A binder for this site on an archaeal DUF192 domain-containing protein has to cover exposed aliphatic and aromatic side chains while accommodating the charged ones beside them. Burying greasy surface is generally favorable, but stripping water from a charge is costly unless a partner takes its place.

The target sequence is: MIEIQTEDKTVTAEVADNILKRALGLSFRTKGKMLFKFRRDTSAAIDMMLMRDSLYLYFMNSEKEVIHAENAEPWYKLPRRLLHRPDENYRYLLESFEELDIEEGEELEF

The starting design, an 87-residue minibinder, is: DEEEYEEFLEELFDIIEEDGLDFLKEFVKNSPKLKGKFSKKQVRKILKEALKEFKKVAKKTSGYAIFNAFKKILVRVLEKYLKKAKQ

Backbone model:
Amino acid sequence: MIEIQTEDKTVTAEVADNILKRALGLSFRTKGKMLFKFRRDTSAAIDMMLMRDSLYLYFMNSEKEVIHAENAEPWYKLPRRLLHRPDENYRYLLESFEELDIEEGEELEF
Amino acid sequence: DEEEYEEFLEELFDIIEEDGLDFLKEFVKNSPKLKGKFSKKQVRKILKEALKEFKKVAKKTSGYAIFNAFKKILVRVLEKYLKKAKQ
């Protein structure tokens, strides 16, 4: 678990710091938060195939500034978008079943 | 390192088998195209078949993206059973 400082509060999340967490993320779960740290900027798309509920996705650049935030729906709801990717490369991703009231442009500390 | 990777695979297989069944039941139940097409026994068979095939692939291929192979296999097996099921 790690503490993430936002403008309004401290958020606690798991870190995807082993192979299993990086592979699964929040798949099959109904609650929780997970922070992904990439070794370099990436353009990888996020899919919601094995998610049981919607996720709030917070994409951050290397400065830990949120460049894109969105609510992504699981595939079983037949959402319009199956893959989620910001327009810019990103370095960090915070996934959460709860809305965290984090705004685009906000710089997080962790 | 190779031992750590094998432990990762064993944990992944266990999680798919244990948690994946409840997920797949809900996935089938709530998906408009799949609703009402499969019995509880058929859902279990779909997962077992997908996991069995995934285990074969995981023995011949390695890497952090291995879980994506399971996702592709699950879609293929679902489609197979859907074709066998009546509308």

All structures and effects here come from comparing computed models, and none is measured.

At the outset, the binder's first helix runs along the target's Ile19, Leu20, Ala23, Leu24 and Phe28 toward Arg52 and Tyr76. Its third helix shares that surface and reaches the target loop carrying Asp47, Met49 and Leu50. Each mutant is built on the working design, the best so far, and every substitution is in the binder.

Introducing E11L sharply decreases predicted affinity. The binder's Glu11, in the first helix, rests against target Leu20, but with leucine the model finds no convincing placement for the binder. Leucine would seem a natural partner there, so the contacts don't explain the loss.

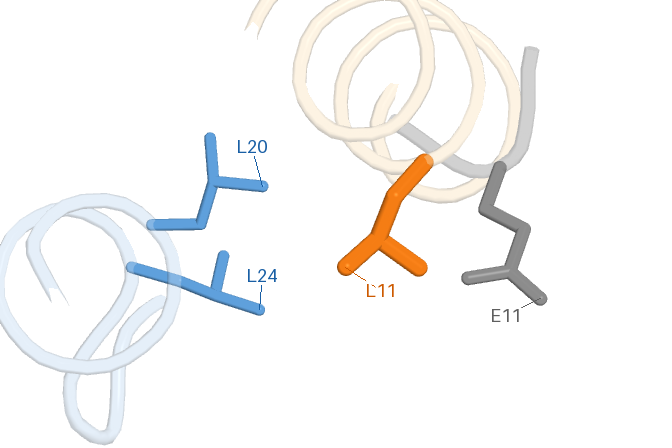
E11L near target Leu20 and Leu24, with the old side chain gray, the new one orange and target residues blue. Only one of the repeated predictions is pictured each time, with dashes for its possible hydrogen bonds; only those that persist from model to model count as bonds in the text.

Seemingly, the mutant combining G20W and F67Y has far lower predicted affinity than the working design. Binder Gly20 only grazes target Phe28, while Phe67, in the third helix, nestles among the target's Ala23, Leu24, Phe28 and Leu50. No reliable complex emerges, and either tryptophan's bulk or a buried tyrosine hydroxyl could be responsible.

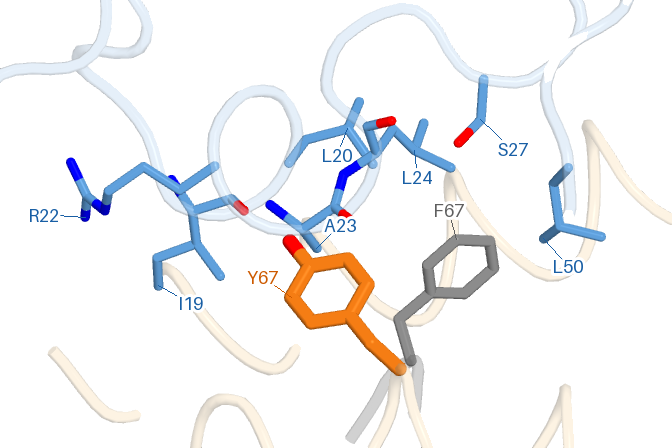
F67Y, overlaid on the earlier design's pose, among target residues including Ala23, Leu24 and Leu50.

Swap in F8I and the binder ends up much weaker in the prediction. Its Phe8, in the first helix, spans target Ile19, Leu20 and Ala23, whereas the mutant has no trustworthy docking. Isoleucine is also hydrophobic, so shape may be what matters.

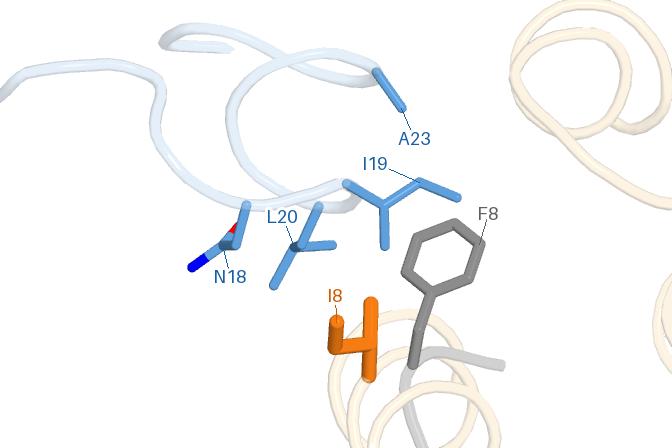
F8I beside target Asn18, Ile19, Leu20 and Ala23.

Together, E11F and F67H probably impair binding severely, according to the model. They replace the binder's glutamate on target Leu20 and its phenylalanine on the patch around Leu24, leaving the binding mode uncertain. Polar histidine may suit that patch poorly, though its effect isn't isolated.

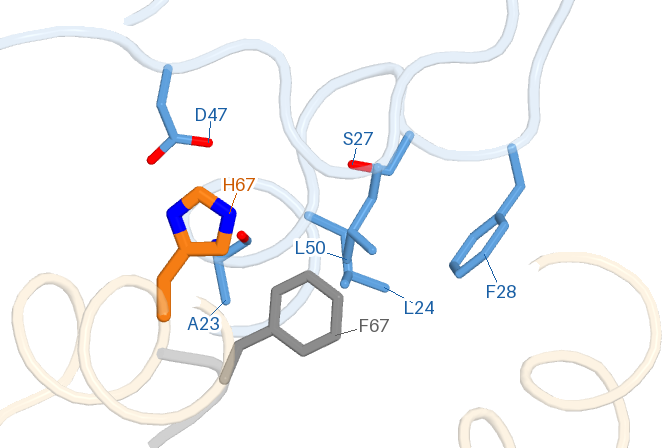
F67H with target residues including Ala23, Leu24, Phe28 and Leu50.

F8L, when placed in the working design, shifts predicted binding unfavorably. Leucine keeps target Ile19 and Leu20 but gives up Ala23, while binder Tyr5 picks up Ile19. It appears to be only a partial stand-in for the ring.

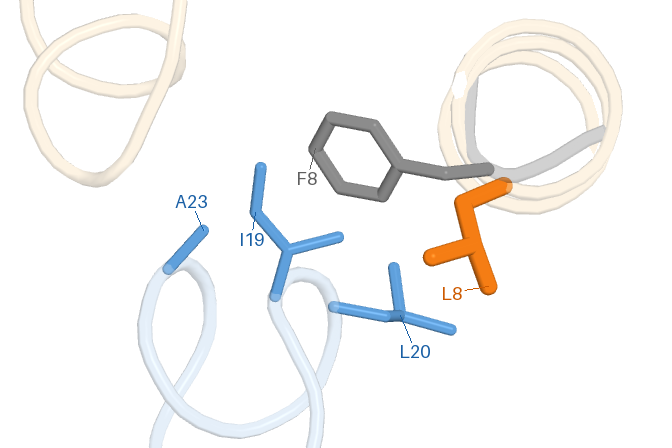
F8L against target Ile19, Leu20 and Ala23.

Introducing F8D lowers the computed affinity. Aspartate merely brushes target Asn18 and Leu20, and the binder's Glu11, Leu12 and Ile15 all lose Leu20, although its Tyr5 gains it. A charge likely fits this greasy spot badly, but the contacts don't say why isoleucine fares worse still.

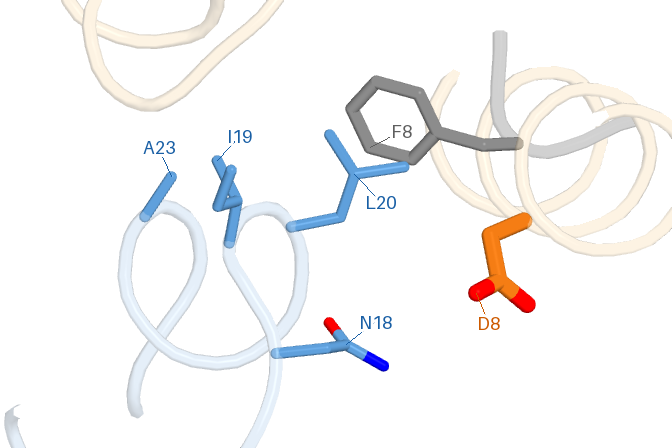
F8D next to target Asn18, Ile19, Leu20 and Ala23.

The mutant carrying F8S and S31N appears, in the model, to have far lower affinity. Serine removes the ring covering target Ile19, Leu20 and Ala23, and asparagine replaces a loop serine that skims target Tyr76. No dependable pose remains. The earlier mutants make losing Phe8 the likelier cause.

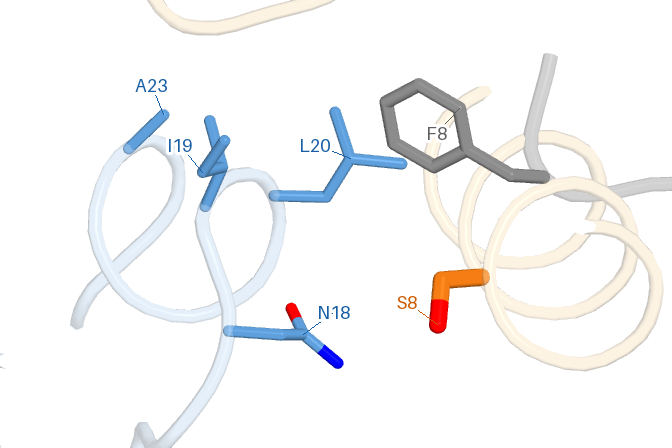
F8S facing target Asn18, Ile19, Leu20 and Ala23.

Swap in S31V and K71W and the binder is expected to be much weaker. Its Lys71, in the third helix, forms a salt bridge with target Asp47 and lays its carbon chain along Met49 and Leu50. Tryptophan cannot supply that charge, but the mutant can't be placed reliably, and the loop change near target Tyr76 may contribute.

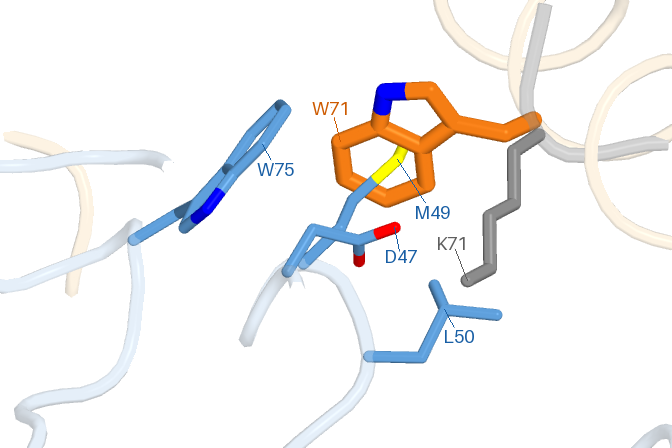
K71W, overlaid on the earlier design's pose, with target Asp47, Met49, Leu50 and Trp75.

E26F probably improves binding, and by a large predicted margin. Binder Glu26, late in the first helix, forms a salt bridge with target Arg52, whereas phenylalanine lies against both Arg52 and Tyr76. Elsewhere, binder Lys33 gains target Leu78, and binder Phe67 loses target Phe28. An exposed salt bridge competes with water, so a ring that covers arginine's flat face and a neighboring aromatic may be worth more. This mutant becomes the working design.

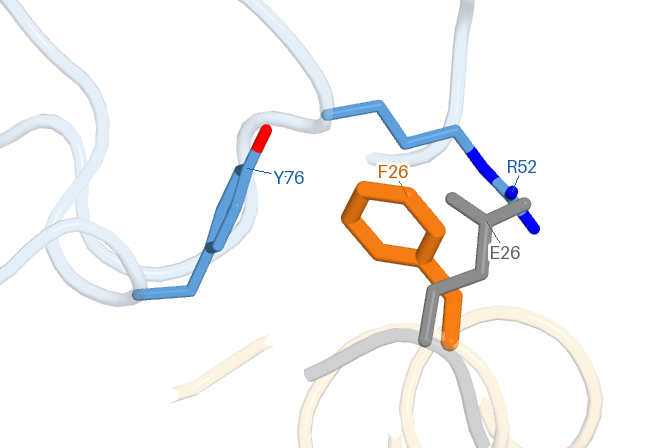
E26F with target Arg52 and Tyr76.

Placed in this working design, F8K and F26Y shift modelled binding very unfavorably. Lysine holds only target Ile19, losing Leu20 and Ala23. Tyrosine retains target Arg52 and Tyr76 and adds a hydrogen bond to the latter. The lost packing points toward position 8, although tyrosine's own effect is unknown.

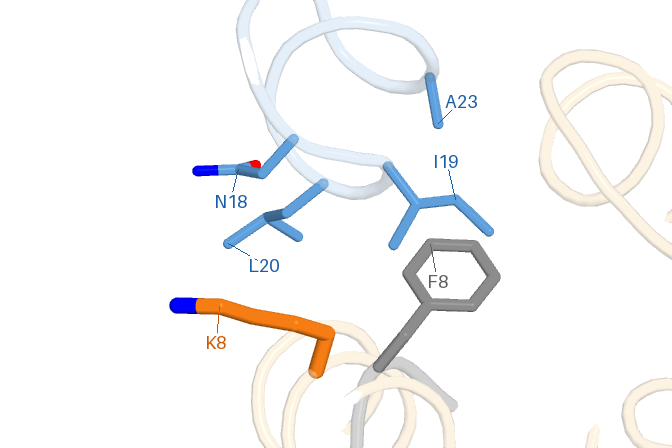
F8K near target Asn18, Ile19, Leu20 and Ala23.

Introducing F27I and Y64L leaves predicted affinity about the same. In the first helix, isoleucine keeps phenylalanine's contact with target Tyr76. In the third, leucine keeps target Ile19 and adds Arg22. Binder Phe70 and Lys71 gain packing against target Leu50 and Asp47, respectively, while binder Leu74 loses Met49. These shifts may offset one another, and neither substitution is kept from this mutant.

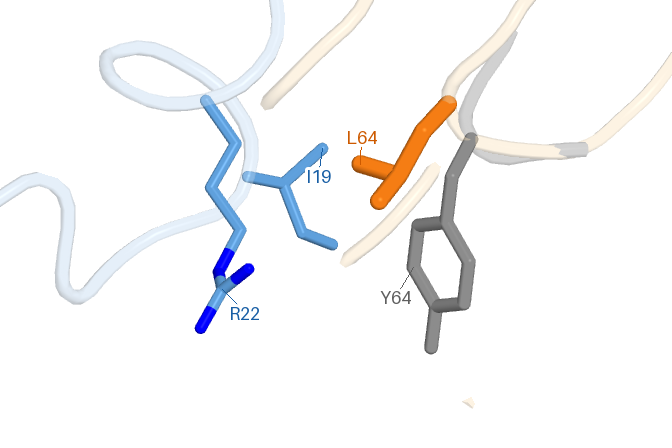
Y64L beside target Ile19 and Arg22.

Seemingly, the F8L and K71L mutant has far lower computed affinity than the working design. Its position on the target is unresolved. F8L was already unfavorable alone, and removing the charge that pairs with target Asp47 plausibly compounds the damage.

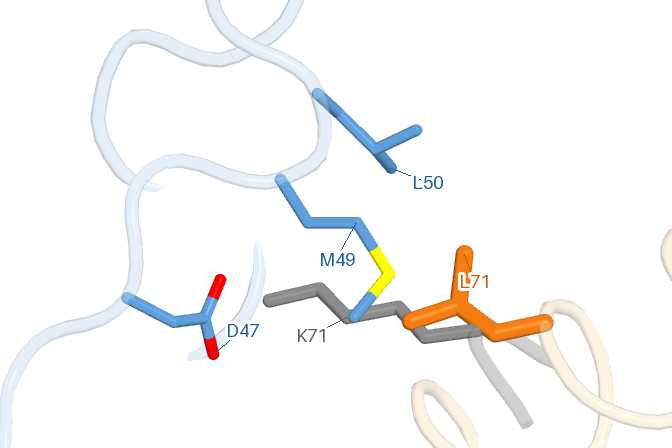
K71L with target Asp47, Met49 and Leu50.

Swap in F23R and the model gives a far weaker binder. Phe23, in the binder's first helix, sits against target Phe28, Leu50, Met51 and Arg52, but the arginine mutant has no credible pose. A positive charge among hydrophobic residues, and beside another arginine, is a likely reason.

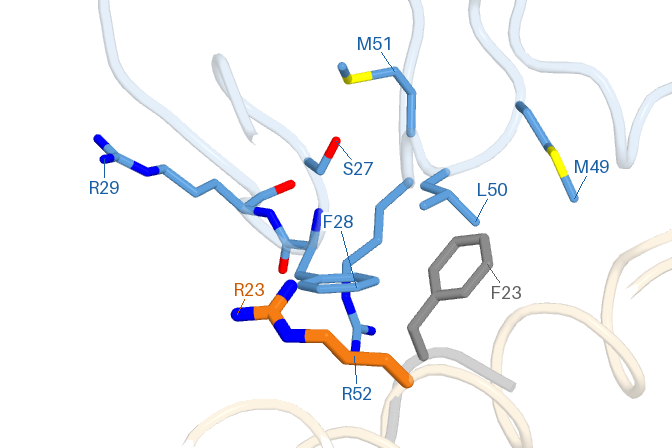
F23R, overlaid on the earlier design's pose, among target residues including Phe28, Leu50, Met51 and Arg52.

F27I with V75R probably improves binding, the prediction suggests. Binder Ile27 again preserves the contact with target Tyr76. Where Val75, in the third helix, meets only target Met49, arginine also reaches Trp75 and Leu82 and forms a salt bridge with Asp47. Binder Lys71 trades its own bridge to Asp47 for packing and a hydrogen bond to that residue's backbone, and binder Phe70 gains target Leu50. Arginine's long chain and charged tip seem suited to this mixed surface. Both substitutions enter the working design.

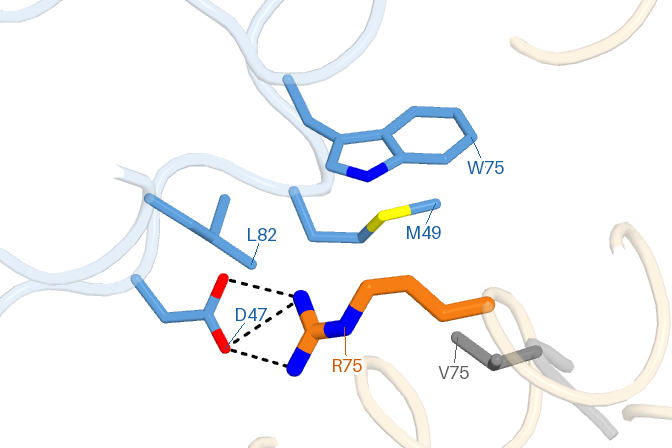
V75R among target Asp47, Met49, Trp75 and Leu82.

Y64L, when placed alone in the working design, leaves predicted binding about where it was. Leucine again keeps target Ile19 and adds Arg22, to no evident benefit, so Tyr64 stays. This mutant differs from the earlier F27I and Y64L mutant only by V75R, yet matches a better design, which suggests arginine drives the preceding gain.

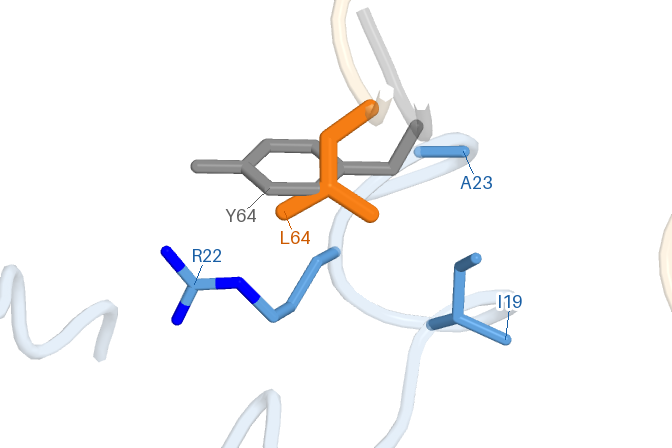
Y64L near target Ile19, Arg22 and Ala23.

Introducing I15V leaves the expected affinity essentially unchanged. Binder Ile15, in the first helix, touches target Leu20, Leu24 and Phe28, and the shorter valine lets go of Leu20. Other binder residues also cover Leu20, which may make that contact dispensable. Ile15 is retained.

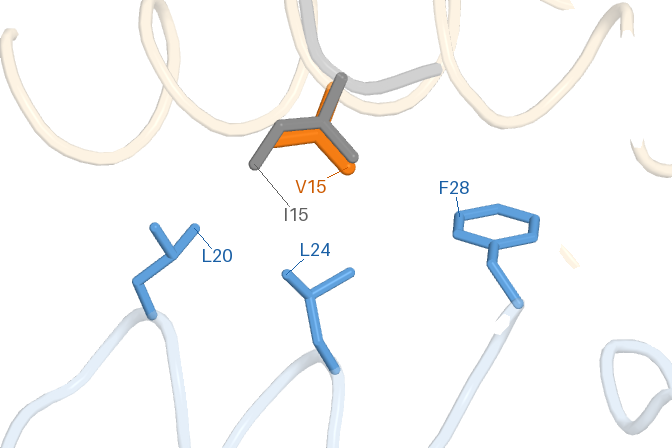
I15V against target Leu20, Leu24 and Phe28.

The best design overall carries E26F, F27I and V75R. Its interface is confidently modelled, and it is predicted to bind far better than the start.

Its sequence is: DEEEYEEFLEELFDIIEEDGLDFLKFIVKNSPKLKGKFSKKQVRKILKEALKEFKKVAKKTSGYAIFNAFKKILRRVLEKYLKKAKQ

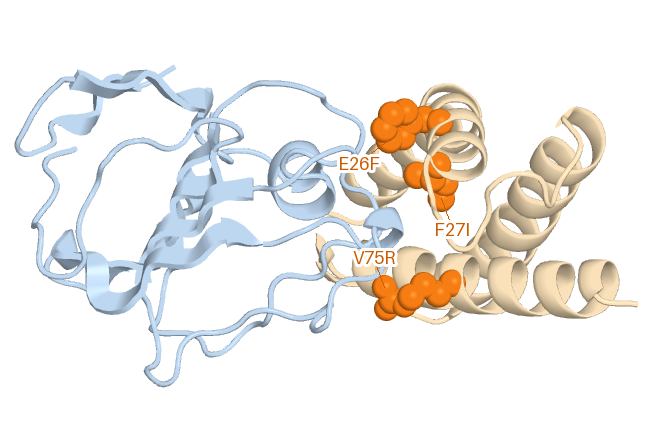
The final complex, with the target pale blue, the binder pale orange and the side chains from E26F, F27I and V75R as orange spheres.

The predictions favor a binder with a hydrophobic center, here Phe8, Phe23 and Phe67, covering the target from Ile19 and Leu20 across to Phe28 and Leu50. The evidence is strongest for Phe8, where even aliphatic replacements fall short, whereas Phe67 is changed only alongside other residues. They also favor phenylalanine at binder position 26, against target Arg52 and Tyr76, and long, positively charged side chains at 71 and 75 that can engage target Asp47 while lying along Met49. Binder positions 15, 27 and 64 appear to tolerate smaller hydrophobic residues. The changes to avoid are removing the ring at 8, putting arginine at 23 and replacing Glu11 with a greasy side chain, and probably also adding polarity at 67 or losing the charge at 71.